Engineer: How does a helical binder cover exposed hydrophobic side chains while satisfying the loop backbones and arginines around them? That is the problem at this site on a bacterial MoaD/ThiS family protein.

The target is: MKVTVHLHTILQRQTPEGPQRQLEVMLLSGSTLADLIEDLGIEMPLEGMLLVVNGRTAPTDHILKEDDQVHLMPAISGG

The starting minibinder is: SMLLRLLREIRRAIEAGDRKRFRRNLKRHLKLLVRVASPAMKDFAREIADDVVEFVDGIPEEEQRPELRYGILNYVTELYEKVMAHQ

Predicted starting complex, target first:
Amino acid sequence: MKVTVHLHTILQRQTPEGPQRQLEVMLLSGSTLADLIEDLGIEMPLEGMLLVVNGRTAPTDHILKEDDQVHLMPAISGG
Amino acid sequence: SMLLRLLREIRRAIEAGDRKRFRRNLKRHLKLLVRVASPAMKDFAREIADDVVEFVDGIPEEEQRPELRYGILNYVTELYEKVMAHQ
């Protein structure tokens, strides 16, 4: 299944064309939001991140569906 | 303080279901926070504030459920606390 991921701030991937703000990610059926975050290689703590699926906050065990729109905001660290 | 008053106005806009007031007061709070931030914190505050605005503007208002807006308010409150701790 395919989901669209909108990456914000330090989560953005740098590419030769500039920072990658949006990705399409292919996942196995039954994959969770945590599985997606692991696939993206995001190593920061998930606690404090703002995780949004289709305009709603979601827990890390939320099961993703075809064409889900995912937004990830990093935790406010540094203090 | 005006920063705390604006956080309360954001919450009241969520409670009222007033999408325009939510967005307006959110942006006012973030702009003021950046303005009053110490020199050491200004770039940090500005970067996160711009990110929050982009995040909110990237989700259609009719799809922004109250729980999302409360999540945004909590996120912005955390930013406020972090910035003000370095004053």

Analyst: Every structure and outcome we discuss is computed, not measured. The target offers L50, V52, H71 and M73 on strands, bordered by loops carrying H8, R21, G55 to T57, and P74 to S77. The binder faces them with helices 3 and 4 and the connecting loop. Each variant is built on and compared with the current lead, initially this design.

Engineer: What does F44I+F55A+I72P do? In helix 3, F44 meets target I76, and F55 covers target H8, L50, V52, H71 and M73. In helix 4, I72 grazes target L50.

Analyst: It ranks lower, with no reliable placement on the target. Proline may disrupt the helix and alanine may leave a cavity, but their effects cannot be separated.

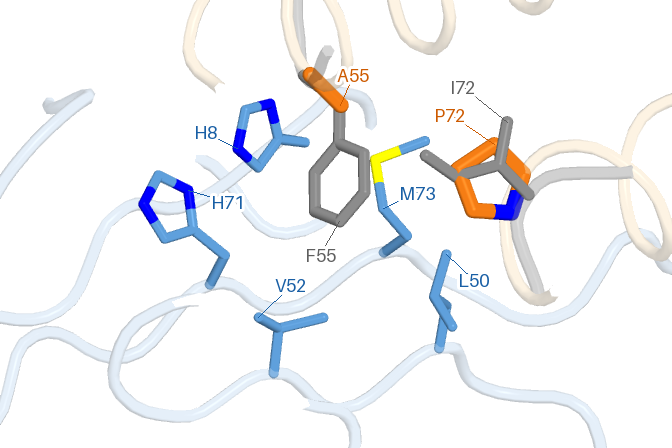
F55A and I72P overlaid on the earlier pose near target H8, L50, V52, H71 and M73, with old side chains gray, new ones orange and target residues blue. Throughout, dashed lines are the polar contacts of just the one model drawn; a bond that most other predictions lack is treated as absent in the text.

Engineer: And Y75L+L79M+K82N, in helix 4? Y75 lies against target L50, M73 and I76 and hydrogen-bonds to the target's P74 backbone. The other two skim target I76.

Analyst: Binding is predicted to weaken, and the pose is uncertain. Leucine cannot make tyrosine's hydrogen bond, which may contribute.

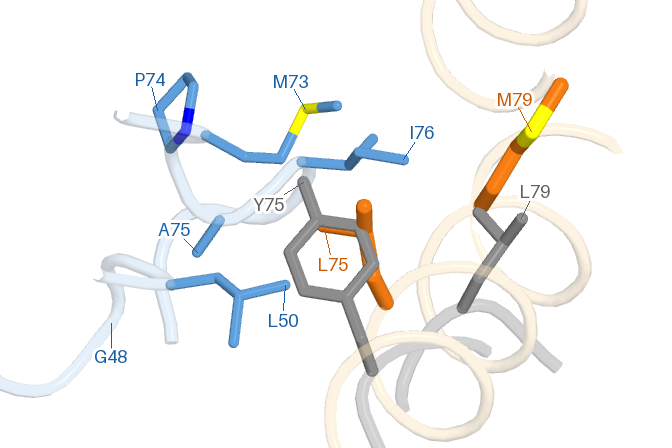
Y75L and L79M near target L50, M73, P74 and I76.

Engineer: What about F55L+E67N? F55 spans the target's strands, while E67 in helix 4 hardly reaches target R56 and T57.

Analyst: This is a far better predicted binder and becomes the current lead. L55 rests on target H71 and M73. N67 lies against target R56 and hydrogen-bonds to target T57's side chain and backbone, while binder R65 gains a backbone hydrogen bond to target G55. The smaller leucine may let these polar groups settle together, though neither substitution is tested alone.

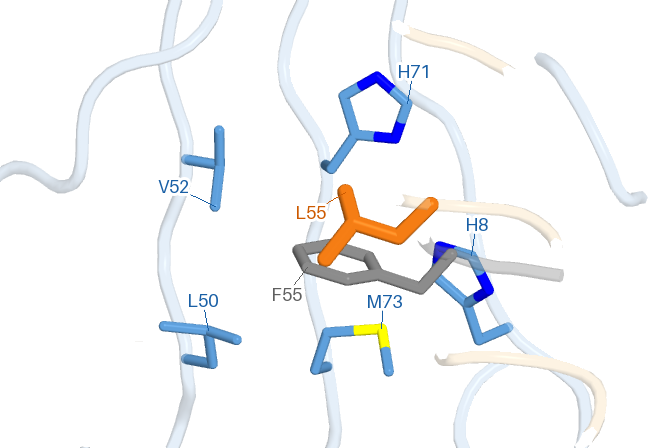
F55L near target H8, L50, V52, H71 and M73.

Engineer: How does H29F+G71A+L79F fare? H29 in helix 2 has no persistent target contact. In helix 4, G71 brushes target L50 and T57, and L79 brushes target I76.

Analyst: The modelled interface deteriorates. Those contacts stay similar, but N67 loses its bond to the target's T57 backbone. Alanine's added methyl could be nudging the helix.

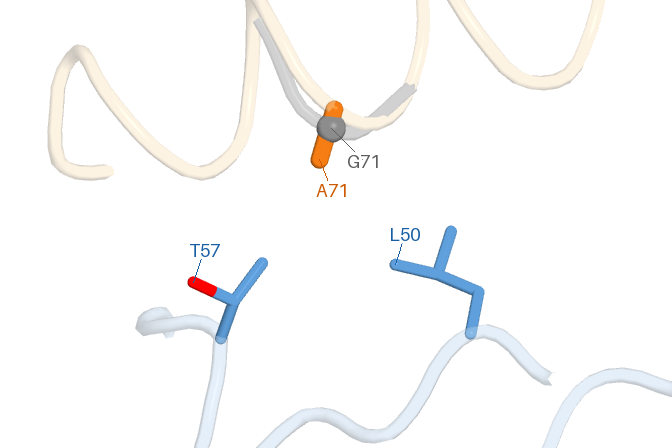
G71A beside target L50 and T57.

Engineer: And E78S? This helix 4 glutamate skims target G48, I76 and S77.

Analyst: It is predicted to be neutral. Serine sits against target I76, and the charge seems dispensable.

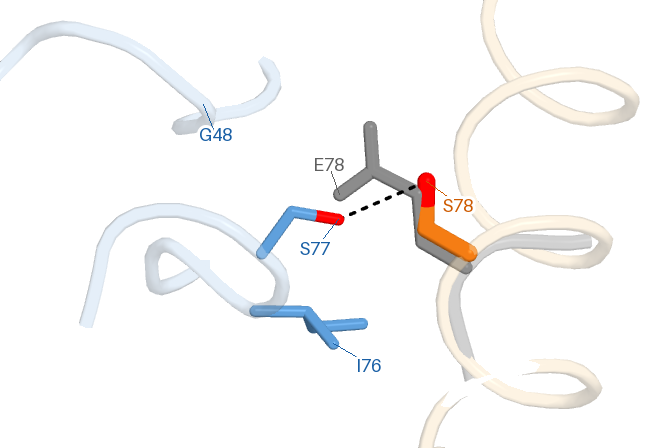
E78S near target G48, I76 and S77.

Engineer: What of E54K, where the helix 3 glutamate forms a salt bridge with target R21?

Analyst: The ranking hardly moves. Lysine puts a positive charge beside that arginine, so the contacts do not explain the tolerance.

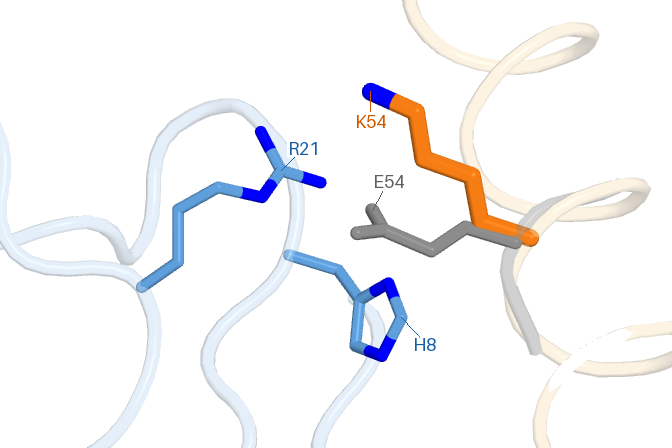
E54K beside target H8 and R21.

Engineer: And I10L? The binder's I10, in helix 1, makes no lasting target contact.

Analyst: Predicted binding is essentially unchanged. Leucine likewise stays off the interface.

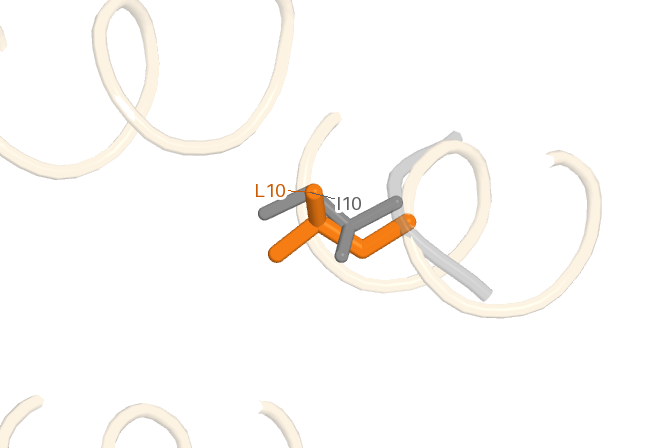
I10L, with no target residue near enough to draw.

Engineer: What happens with D51Q+I59T? D51 in helix 3 touches target H8 and M73 and hydrogen-bonds to target T9's backbone and side chain. Loop residue I59 meets target G55 and H71.

Analyst: The pair is predicted to be deleterious. Q51 bonds to target H8 and R21 instead of T9, and T59 only grazes target G55. Either the redirected bonds or the reduced packing could be responsible.

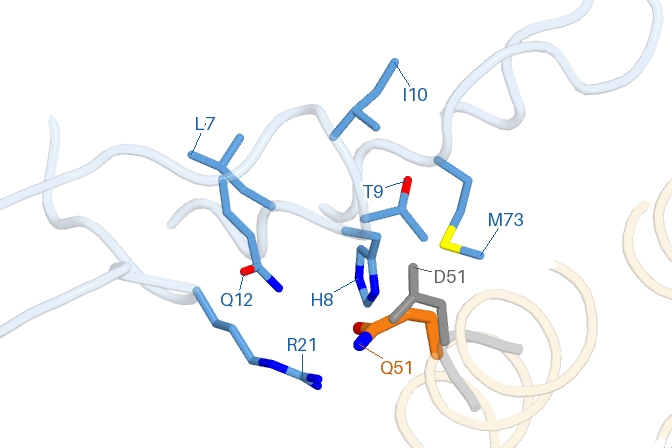
D51Q near target H8, T9, R21 and M73.

Engineer: And D51H+V52F+E54W? Along helix 3, D51 bonds to target T9, V52 brushes target M73, and E54 pairs with target R21.

Analyst: That variant ranks far lower and has no dependable pose. The bulky rings may crowd this helix face.

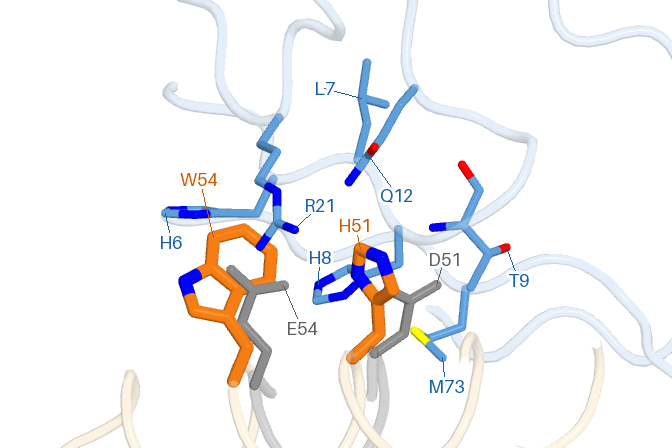
D51H and E54W near target H8, T9, R21 and M73.

Engineer: How about N67T+L68T? N67 bonds to target T57, and its helix 4 neighbor L68 rests on target V52 and G55.

Analyst: It is a poorer predicted binder. T68 gains hydrogen bonds to the target's G55 and T57 backbone, but T67 scarcely reaches target T57, and R65 loses its backbone bond. The new bonds apparently fail to replace the old arrangement.

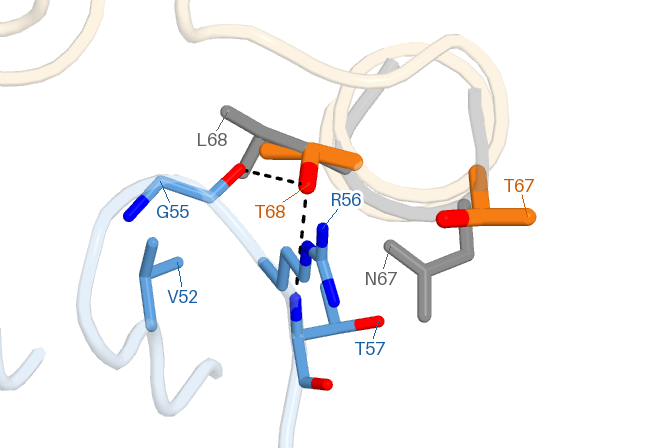
N67T and L68T near target V52, G55, R56 and T57.

Engineer: And I48M+I72V? I48 in helix 3 contacts target I10, while I72 skims target L50.

Analyst: The variant ranks about level. M48 shifts to target P74 and I76, perhaps trading one hydrophobic contact for another, and V72 stays marginal.

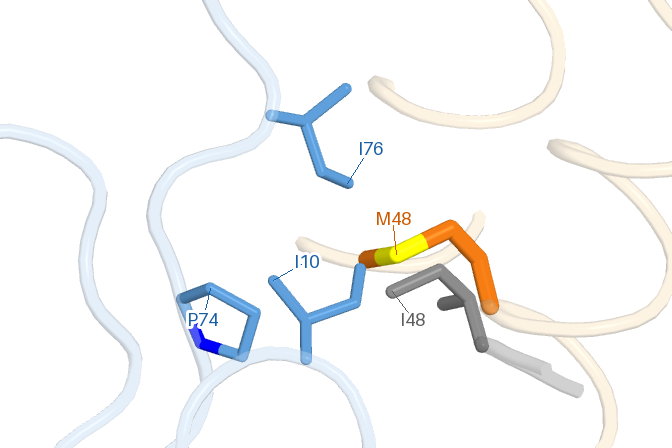
I48M near target I10, P74 and I76.

Engineer: What does D51Y+K82V do? D51 bonds to target T9, and in the current lead K82 lies against target I76 and bonds to its backbone.

Analyst: It is predicted to weaken binding greatly, leaving no trustworthy pose. Tyrosine may be too large for aspartate's place, although this pair alone cannot assign blame.

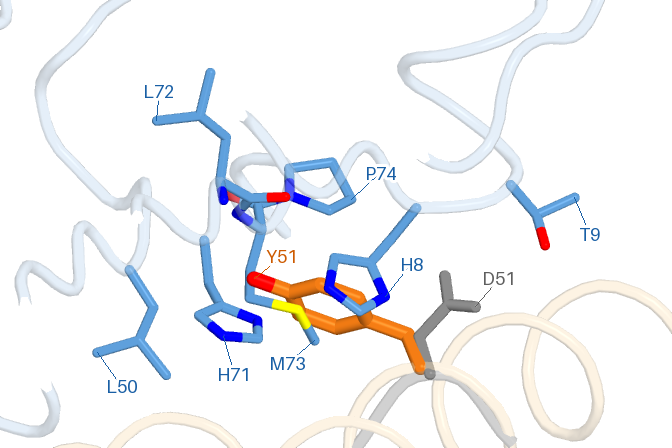
D51Y overlaid on the earlier pose near target H8, T9 and M73.

Engineer: And E78N, at the glutamate skirting target G48, I76 and S77?

Analyst: The modelled interface is about as good as before. Asparagine only brushes target I76, again suggesting an undemanding position.

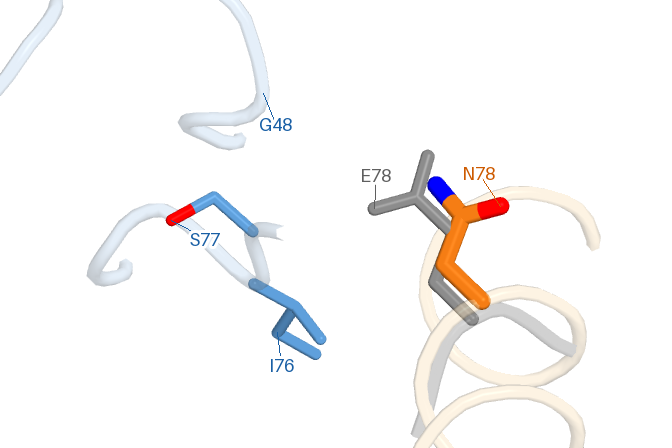
E78N near target G48, I76 and S77.

Engineer: What about R19S+K82V? R19 in helix 2 has no stable target contact, and K82 bonds to the target's I76 backbone.

Analyst: Together they are predicted to be neutral. V82 keeps the packing without the bond, E78 gains bonds to target S77, and E54 loses its salt bridge. This points to D51Y as the likelier problem in D51Y+K82V.

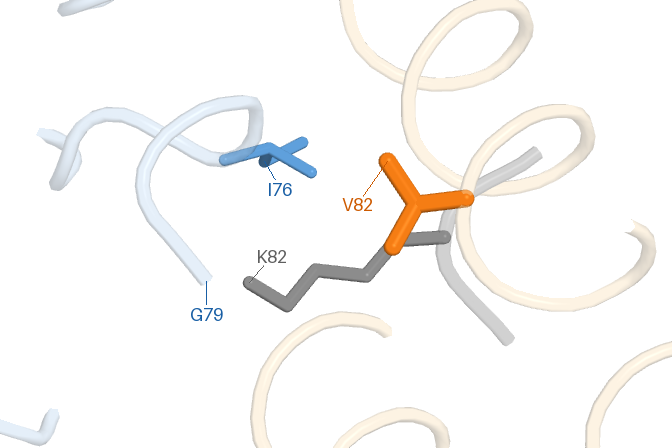
K82V near target I76 and G79.

Engineer: And R65H? This loop arginine shares a backbone hydrogen bond with target G55 and lies against target R56.

Analyst: It is predicted to strengthen binding and joins F55L+E67N in the current lead. Histidine keeps both contacts and, being mostly uncharged, probably relieves the repulsion between the two arginines.

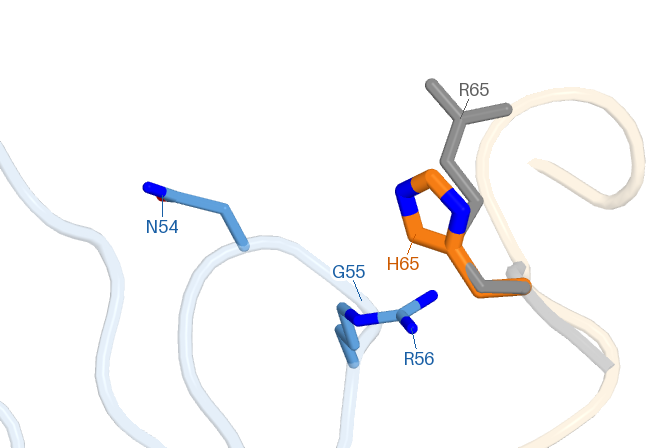
R65H beside target N54, G55 and R56.

Engineer: How does F44Y+Q64I+K82H fare? F44 and K82 touch target I76, and loop residue Q64 grazes target G55.

Analyst: The modelled interface improves, so all three carry forward. H82 meets target I76 and S77 and bonds to the latter's backbone, while I48 gains contact with target I76. Y44 and I64 touch the target only lightly. A better grip on that target loop is plausible, but no single substitution can take credit.

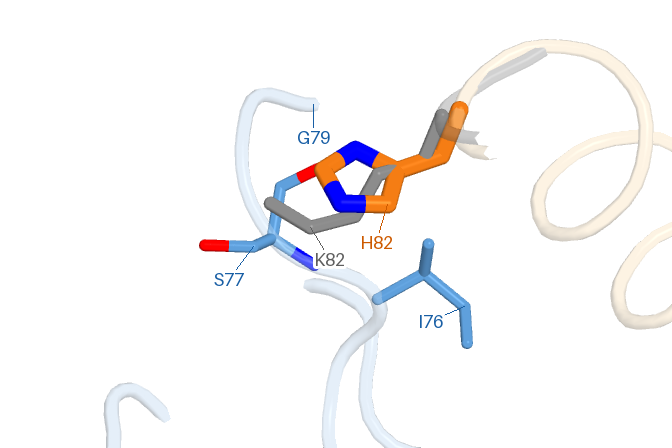
K82H near target I76, S77 and G79.

Engineer: And N67D+Y75F+H82A? These residues hydrogen-bond to the target backbone at T57, P74 and S77, respectively.

Analyst: This ranks lower. D67 forms a salt bridge with target R56, F75 keeps tyrosine's packing, and A82 merely skims target I76. All those backbone bonds disappear, which likely outweighs the new charge pair.

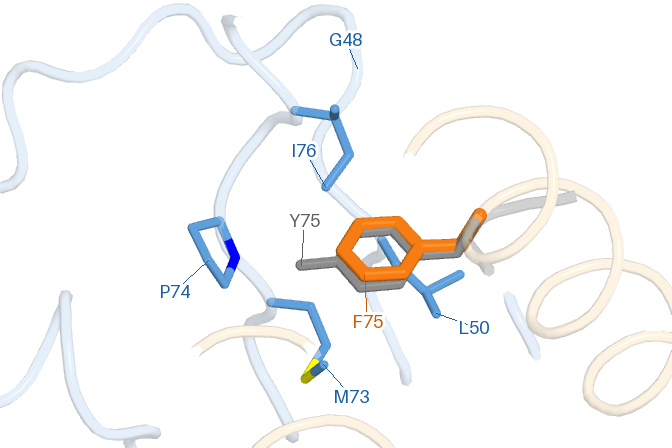
Y75F near target L50, M73, P74 and I76.

Engineer: What about E63K+Y75R? Loop residue E63 brushes target N54 and G55. Y75 covers target L50, M73, P74 and I76 and bonds to that proline's backbone.

Analyst: Predicted binding barely changes, so the current lead stays. K63 remains peripheral. R75 retains the bond and contacts target M73 and I76, which gains packing from binder Y44 but loses it from I48, E78 and L79. A long hydrogen-bond donor may matter more here than a ring.

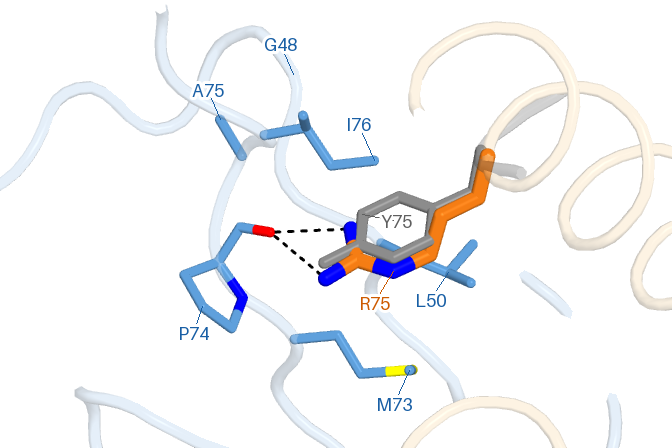
Y75R near target L50, M73, P74 and I76.

Engineer: Which design ranks highest overall?

Analyst: The one carrying F44Y+F55L+Q64I+R65H+E67N+K82H. It is a far better predicted binder than the start, with a confidently modelled interface.

Its sequence is: SMLLRLLREIRRAIEAGDRKRFRRNLKRHLKLLVRVASPAMKDYAREIADDVVELVDGIPEEEIHPNLRYGILNYVTELYEHVMAHQ

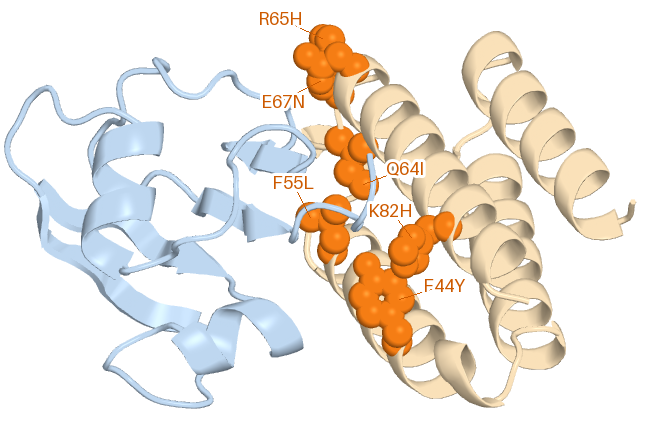
The whole final complex, with the target pale blue, the binder pale orange and side chains that differ from the start as orange spheres.

Engineer: So what does this target want from a binder?

Analyst: The predictions favor aliphatic side chains at binder positions 55, 59 and 68 over the target's strands, and at 48 beside target I76. Around them, they favor donors that reach the target's backbone: N67 to target T57, tyrosine or arginine at 75 to target P74, and perhaps H82 to target S77. They also favor compact aspartate at 51 near target H8 and T9, and histidine over arginine at 65 beside target R56. Binder positions 54 and 78 appear tolerant.

Most warnings come from combined substitutions and remain tentative, but the predictions disfavor bulky residues at 51, proline within helix 4, and giving up the hydrogen bonds at 67 and 75.